# Interface Mutations in a Minibinder Against a DUF370 Domain-Containing Protein

## The starting design and its seat on the target

The target was a DUF370 domain-containing protein from Chloroflexota; the sequence used may be one domain of it. The binder was an 89-residue minibinder with three helices and a short strand between the first two. Every structure and every binding outcome reported here was computed by a model; none was measured.

Target sequence: MSSELIHVGFDNYLTLDRVLAVASPASAPMKRMVQRAKEQHRAIDLTSGRRTKAVVVMQEEWVTLIAITPETFHSRVSSMKHAAAD

Starting binder sequence: SDEEEEEEEEEEEERNGLYFMFIFLKSDLDDVSIRDLKMLLKLLKDFLEDVEESPGSGSPEYRKMIRRLKKMIKELEEEIEEKEREENQ

Predicted structure:
Amino acid sequence: MSSELIHVGFDNYLTLDRVLAVASPASAPMKRMVQRAKEQHRAIDLTSGRRTKAVVVMQEEWVTLIAITPETFHSRVSSMKHAAAD
Amino acid sequence: SDEEEEEEEEEEEERNGLYFMFIFLKSDLDDVSIRDLKMLLKLLKDFLEDVEESPGSGSPEYRKMIRRLKKMIKELEEEIEEKEREENQ
């Protein structure tokens, strides 16, 4: 079994095996989830200091912050699933 | 200057939650634990409540978002119900 890696910008990569969803960081519920995750030491910052454009919701209340949009992340995930089928 | 002001307005709109995109990346929720499903359900219900109470909730764009959120919530509720039945057998 191999871990599939998604490029999330600025030479950062994220494995998909624990990913549940991706969302915009802008809503109040997402801001609360991110803040709670930071307080619990369950937030991973993969933005390289750039503006957070998406929050990746992961298993067990982990979140990962990335500097590409939810749509871009989803598109890359979809493309990787098609390539892996080959 | 003017360019800097435009960038601040765009960031403020994003921070104020005028745009929401929530995408499930699991095609099969069977592999997701009941605890994680309930976490996602609470998140979506909180977001739906915020959107429905928004001043713009009657707009076509907000109505489309509300319909999408309700569909996603229904899918999560159905999966949770199925998993709870399996645990009770």

The starting design met the target in two main places. Its strand and the flanking loops, M21 to L25, paired backbone to backbone with the target strand at L20, V22 and S24. Here L25 sat among the target's V19, A21, V22, F73 and H74, while M21 and I23 lay along the target helix containing P70, E71 and H74.

The binder's helix 2 formed the second contact area. D36, M39 and L40 faced the target's L20, M33, V57, Q59 and E61, and further along, L43, D46, F47 and D50 gathered around P29. At the edges, binder residue E14 formed a salt bridge with the target's R51, and D46 formed one with R32. Helix 3 made no listed contact.

Each trial below was compared with the parent sequence, meaning the best design up to that point.

## Helix 2 and the loop before the strand

Trial 1 combined E11T, in helix 1, with M39A, in helix 2. In the E11T/M39A variant, the interaction with the target was predicted to be weakened. M39 had rested against the target's M33, V57 and E61, whereas A39 held no steady contact. E11 had only grazed R51, and T11 did not touch the target steadily. The pose also shifted: M21 lost P70 and E71, while binder residue R35 gained a salt bridge with the target's E61. The shorter alanine probably left the surface near V57 less covered, but the pair was not separated. The parent sequence stayed unchanged.

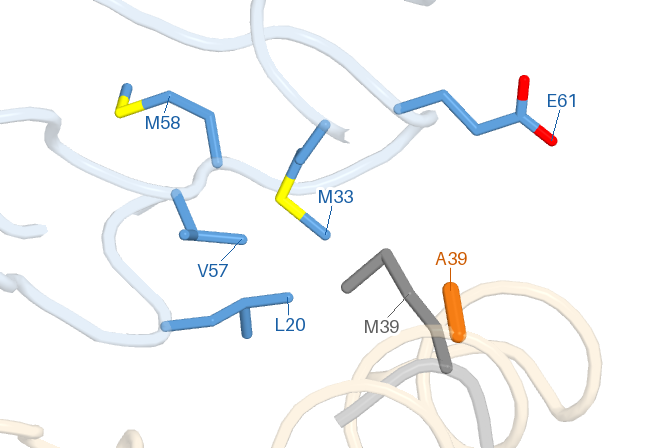
Close-up of M39A, with the old side chain in gray, the new one in orange and the target's L20, M33, V57, M58 and E61 in blue. In every panel, a dashed line is a polar contact in that particular model; some don't hold up in repeat predictions, and the text doesn't count them.

Trial 2 tested L18A, in the loop leading into the strand. Predicted binding after L18A was on par with that of the parent sequence, which was retained. Neither L18 nor A18 made a steady contact with the target. The simplest inference is that a side chain with no partner could be shortened at little cost.

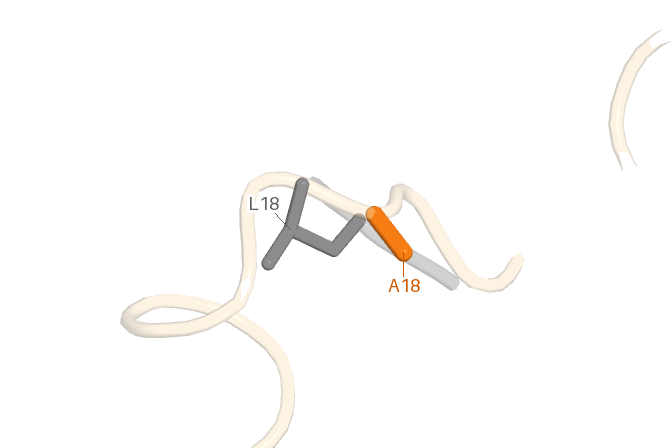
Close-up of L18A, with the old binder laid onto the new pose and no target residue close enough to be drawn.

## The strand and the loop after it

Trial 3 tested I23V, in the middle of the binder strand. For variant I23V, the computed affinity matched that of the parent sequence, which was not replaced. I23 shared a backbone-to-backbone hydrogen bond with the target's V22 and lay against V22, P70 and H74. V23 kept the hydrogen bond and the contact with H74 but lost the other two. Valine is slightly smaller than isoleucine and equally nonpolar, which may be why the change was tolerated.

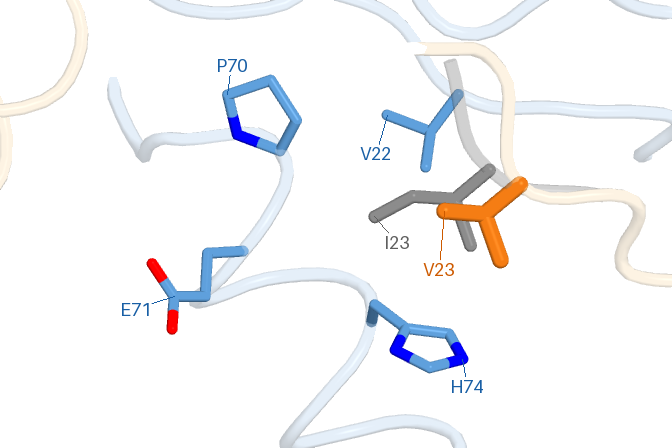
Close-up of I23V, showing the target's V22, P70, E71 and H74.

Trial 4 tested K26V, in the loop just after the strand. After K26V, the predicted affinity for the target was higher, and the mutation was carried forward in the parent sequence. K26 had made only glancing contact with the target's D17, V19 and L20. V26 settled against L20 instead. A nonpolar side chain plausibly suited this leucine better than a charged one.

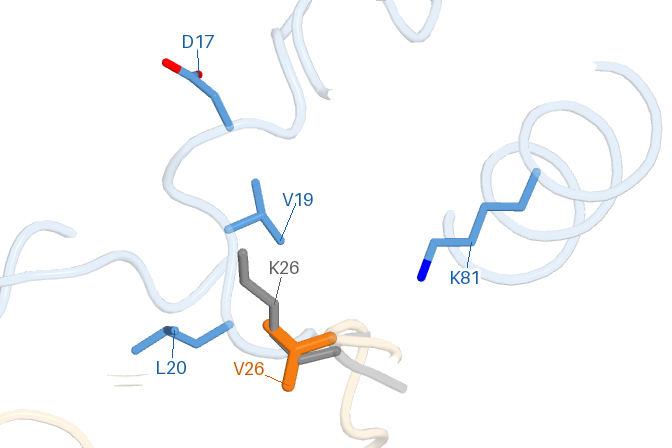
Close-up of K26V, showing the target's D17, V19, L20 and K81.

## The strand entry and the end of helix 2

Trial 5 combined M21Q, at the entry to the strand, with D50K, at the end of helix 2. The predicted interaction between the target and the M21Q/D50K variant suffered, and the parent sequence was kept. M21 had been bonded through its backbone to S24 and had covered P70 and E71; Q21 did none of this. D50 had touched P29, and K50 had no steady contact. The damage spread along the strand, where I23 and L25 lost their backbone hydrogen bonds with V22 and L20. Glutamine's polar side chain may have been a poor replacement beside P70, although D50K could have contributed.

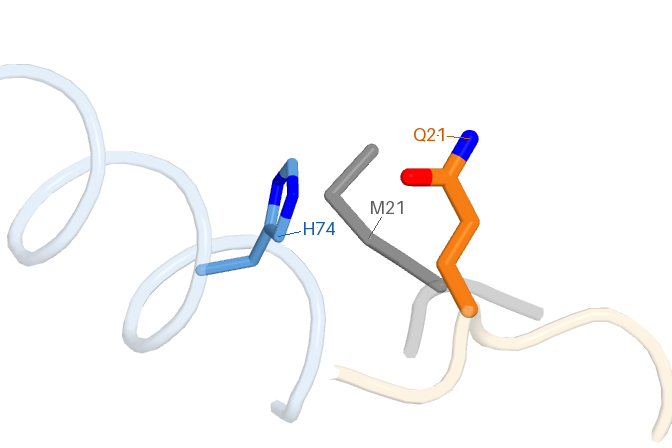
Close-up of M21Q, with the old binder laid onto the new pose and the target's H74 drawn.

Trial 6 tested D46H, in helix 2. The D46H variant was set against the parent sequence, and its predicted binding to the target was found to be indistinguishable; the parent sequence stood. Both D46 and H46 lay against the target's P29. That shared contact is consistent with the result, suggesting that this spot did not depend on a negative charge.

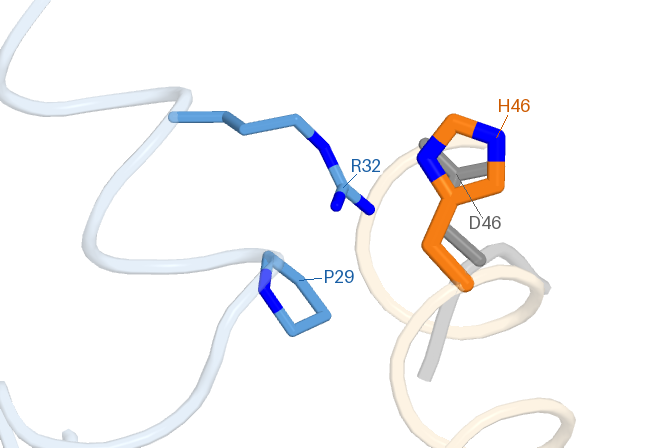
Close-up of D46H, showing the target's P29 and R32.

Trial 7 tested D50T, one helical turn further along. In the D50T variant, the interaction with the target was predicted to be preserved, and the parent sequence did not change. T50 kept the contact with P29. The pose nevertheless shifted at the strand: M21 lost its backbone bond with S24 and its contacts with P70 and E71, while F22 picked up both the bond with S24 and a contact with E71. I23 also reached A23. These gains may have offset the losses.

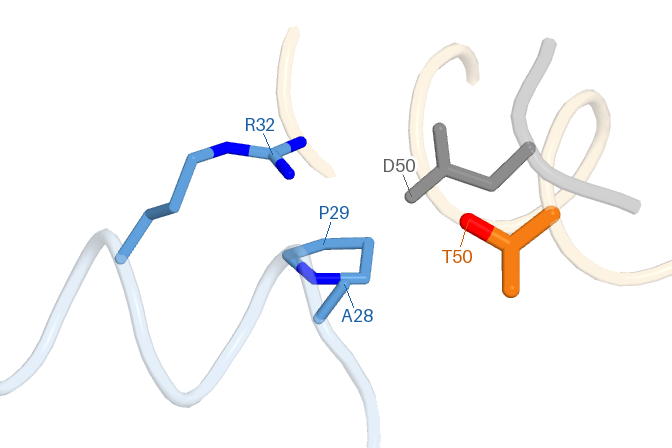
Close-up of D50T, showing the target's A28, P29 and R32.

## The loop facing A26 and the start of helix 2

Trial 8 tested Y19K, in the loop before the strand. Predicted binding after Y19K was better than that of the parent sequence, which from here carried both K26V and Y19K. Y19 had offered a backbone hydrogen bond to the target's S24. K19 instead lay against A26, and nearby F22 gained a contact with M30. The long, flexible hydrocarbon part of lysine may have suited the small nonpolar alanine.

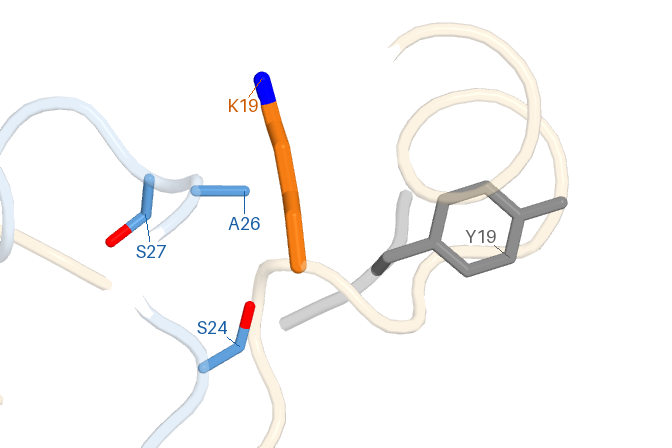
Close-up of Y19K, showing the target's S24, A26 and S27.

Trial 9 tested D36G, near the start of helix 2. For variant D36G, the computed affinity decreased by a large margin relative to the parent sequence, which was retained. The side chain of D36 had bonded to the backbone of the target's E60 and rested against L20 and Q59. Glycine has no side chain with which to do either, the likeliest reason for the loss. Further away, E6 and E9 let go of the target's R51 and K19 left A26, while M39 gained M33.

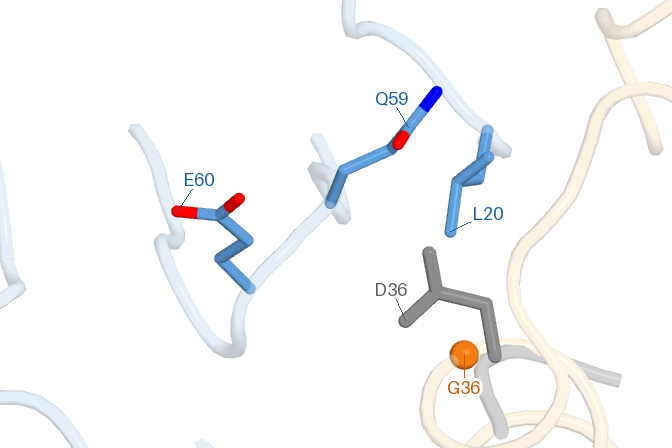
Close-up of D36G, showing the target's L20, Q59 and E60.

## The end of helix 2 and the loop before the strand

Trial 10 tested D50E, at the end of helix 2. After D50E, the predicted affinity for the target was the same, and the parent sequence was left as it was. E50 still touched P29 and also reached A28. M39 gained M33, and F22 lost M30. Glutamate keeps the charge of aspartate and is only slightly longer, in line with so small an effect.

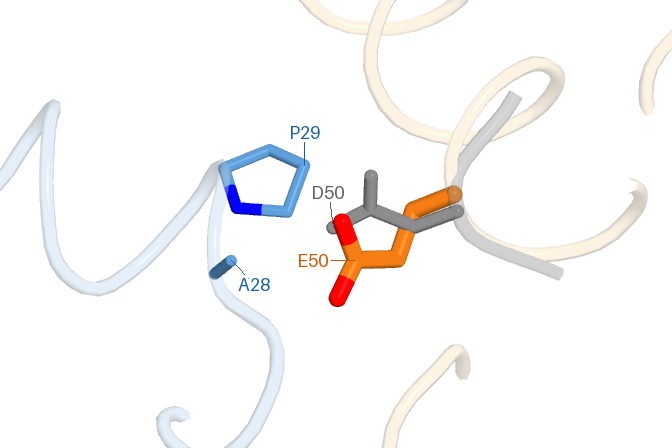
Close-up of D50E, showing the target's A28 and P29.

Trial 11 tested K19E, in the loop before the strand. The predicted interaction between the target and the K19E variant suffered, so K19 stayed in the parent sequence. K19 had rested against A26, but E19 merely brushed S24 and A26. Glutamate is shorter than lysine and may have covered the alanine less well. The contacts of E6 and E9 with the target's R51 were lost too.

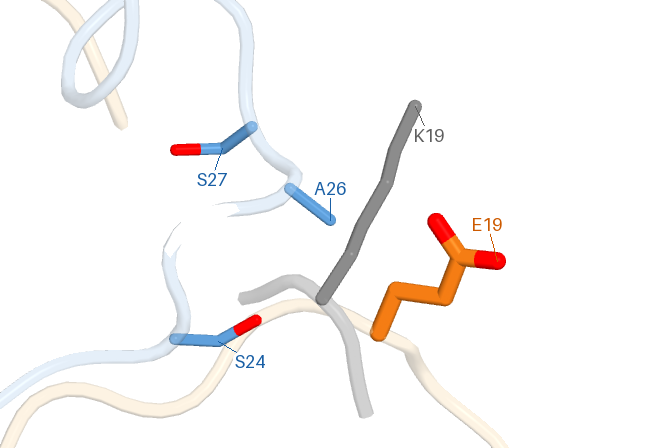
Close-up of K19E, showing the target's S24, A26 and S27.

## The strand and its neighbors

Trial 12 tested F24Y, in the binder strand. The F24Y variant was set against the parent sequence, and its predicted binding to the target was found to be inferior; F24 was kept. F24 had only skimmed L20 and A21. In a shifted pose, Y24 formed a backbone bond with V22 and met V22, P70, E71 and H74. V26 also gained a contact with V19 and a backbone bond with L20. Against this, E6 lost R51, K19 lost A26 and F20 lost S27. The contacts do not explain the result, since the mutated position itself gained several.

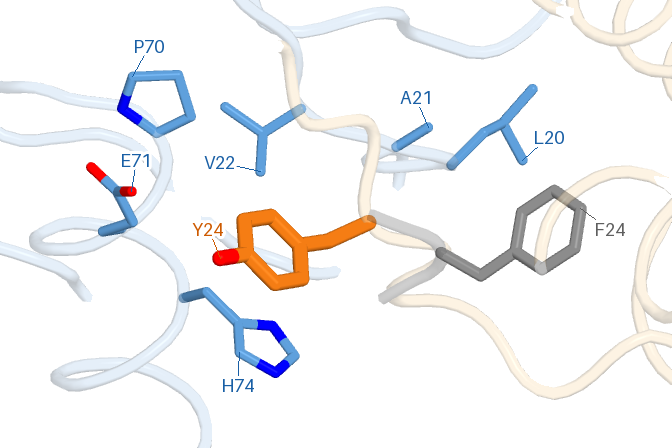
Close-up of F24Y, showing the target's L20, A21, V22, P70, E71 and H74.

Trial 13 combined L25I, at the end of the strand, with E61G, in the binder's helix 3. In the L25I/E61G variant, the interaction with the target was predicted to be strengthened, and both mutations joined K26V and Y19K in the parent sequence. I25 kept every contact of L25, including the backbone bonds to L20 and K81, and added V77. Neither E61 nor G61 of the binder touched the target. V26 gained a backbone bond with L20 and I23 a contact with P70, while F22 lost M30. The extra nonpolar contact with V77 may have helped, but the trial did not separate the two mutations.

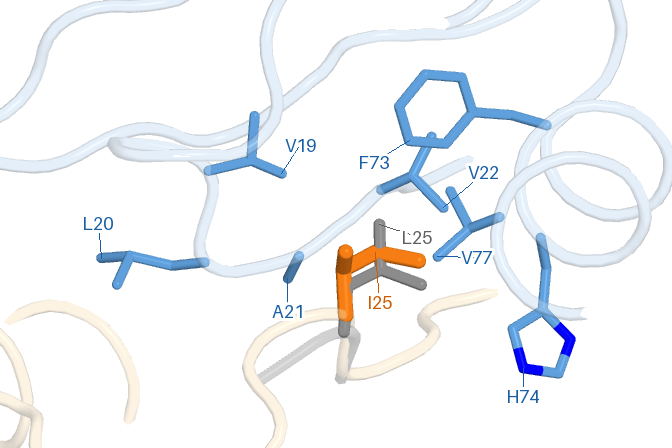
Close-up of L25I, showing the target's V19, L20, A21, V22, F73, H74 and V77.

## The strand loops and both ends of helix 2

Trial 14 combined S27D, in the loop after the strand, with D50E, at the end of helix 2. Predicted binding after S27D/D50E was on par with that of the parent sequence, which stayed in place. The binder's S27 had a hydrogen bond to the target's K81, and D27 replaced it with a salt bridge. E50 kept P29, touched the target's S27 and bonded to the backbone of A28. Meanwhile E9 lost its salt bridge with R51, which may have offset these gains.

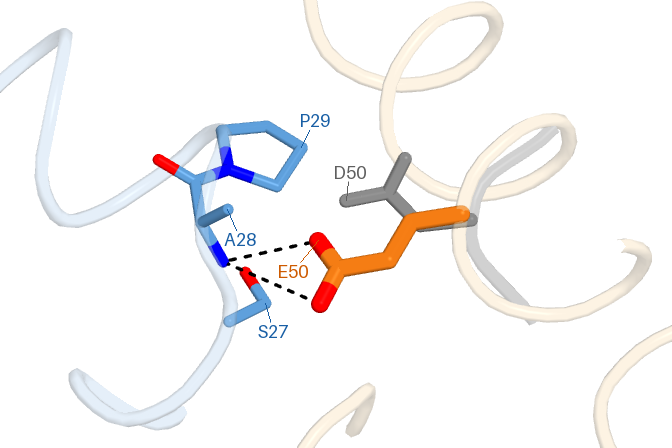
Close-up of D50E, showing the target's S27, A28 and P29.

Trial 15 tested L18Y, in the loop before the strand. For variant L18Y, the computed affinity decreased relative to the parent sequence, which was not altered. L18 had only brushed S24 and E71, and Y18 had no steady contact. M21 gained a further backbone hydrogen bond to S24, but E9 lost R51. Alanine had been tolerated here in an earlier parent, so the bulk of tyrosine may have been the difficulty.

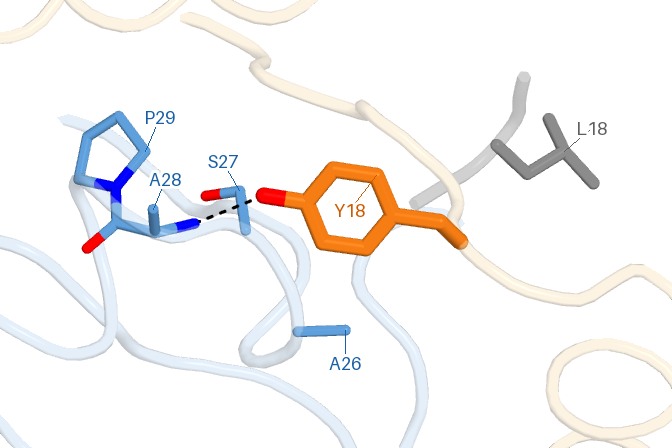
Close-up of L18Y, with the old binder laid onto the new pose and the target's A26, S27, A28 and P29 drawn.

Trial 16 tested M21F, at the entry to the strand. After M21F, the predicted affinity for the target was lower, and M21 remained in the parent sequence. F21 kept the backbone bond with S24 and the contact with E71 but lost P70. Methionine's flexible chain may have followed this surface better than a rigid ring. E9 again lost its salt bridge with R51.

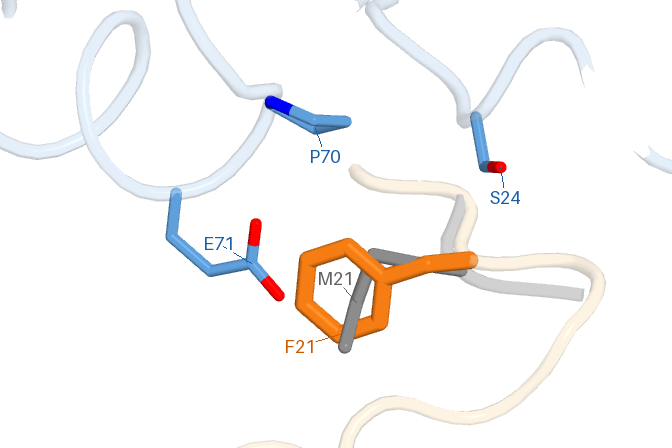
Close-up of M21F, showing the target's S24, P70 and E71.

Trial 17 tested I23Y, in the middle of the strand. The predicted interaction between the target and the I23Y variant was unaffected, and the parent sequence was maintained. Y23 kept the backbone bond with V22 and the contacts with V22, P70 and H74, and added E71. In exchange, M21 lost P70 and E71, and V26 lost its side-chain contact with L20. The larger ring may simply have taken over surface that M21 had covered.

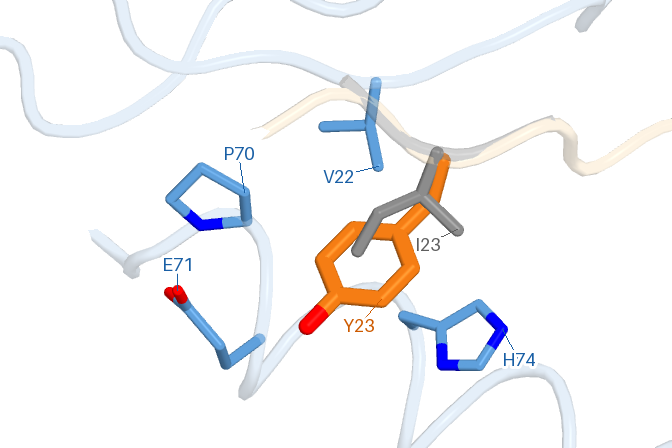
Close-up of I23Y, showing the target's V22, P70, E71 and H74.

Trial 18 combined F47S with D50E, both in the second half of helix 2. The F47S/D50E variant was set against the parent sequence, and its predicted binding to the target was found to be inferior; neither mutation was kept. F47 had covered the target's S27, P29 and M30, whereas S47 only skimmed P29. E50 moved from P29 to A28, bonding to its backbone. The pose shifted, and M21 lost S24, P70 and E71, although F22, I23 and F24 gained contacts. Since D50E alone had been neutral in an earlier parent, the loss of a large nonpolar ring at position 47 is the likelier cause.

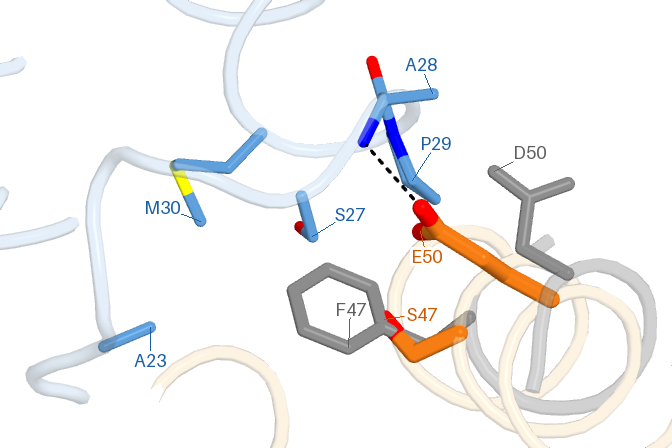
Close-up of F47S and D50E, showing the target's A23, S27, A28, P29 and M30.

## The resulting design

The best design carried Y19K, L25I, K26V and E61G. Its computed binding was far better than that of the starting design, and the model was confident in the predicted interface.

Best binder sequence: SDEEEEEEEEEEEERNGLKFMFIFIVSDLDDVSIRDLKMLLKLLKDFLEDVEESPGSGSPGYRKMIRRLKKMIKELEEEIEEKEREENQ

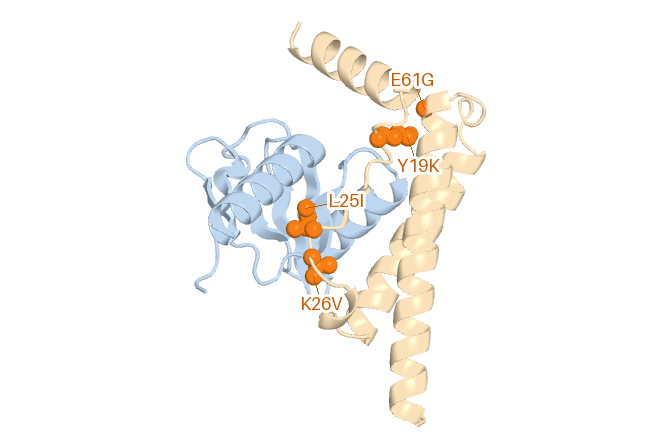
The whole final complex, with the target in pale blue, the binder in pale orange and the side chains that differ from the start as orange spheres.

## What this target wants from a binder

The predictions favored a strand that pairs with the target's L20, V22 and S24 and carries nonpolar side chains around it. Position 21 favored methionine: phenylalanine was worse, as was glutamine when combined with D50K. Position 23 accepted isoleucine, valine or tyrosine, all of which kept the backbone bond with V22. Position 25 called for a branched nonpolar residue; isoleucine came out ahead of leucine, though only alongside E61G. At position 26, valine was favored over lysine beside L20.

In helix 2, D36 was the clearest requirement, with a side chain that reached the backbone of E60. F47 appeared to need its nonpolar bulk against P29 and M30, and M39 probably mattered near V57, though both were changed only in combination. Positions 46 and 50 were permissive, with D50K untested on its own.

At position 19, lysine was favored over both tyrosine and glutamate. Acidic residues in helix 1 could reach R51, but losing the E9 salt bridge did not always lower predicted binding. The predictions advised against glycine at 36, tyrosine at 18 or 24, and a small polar residue at 47.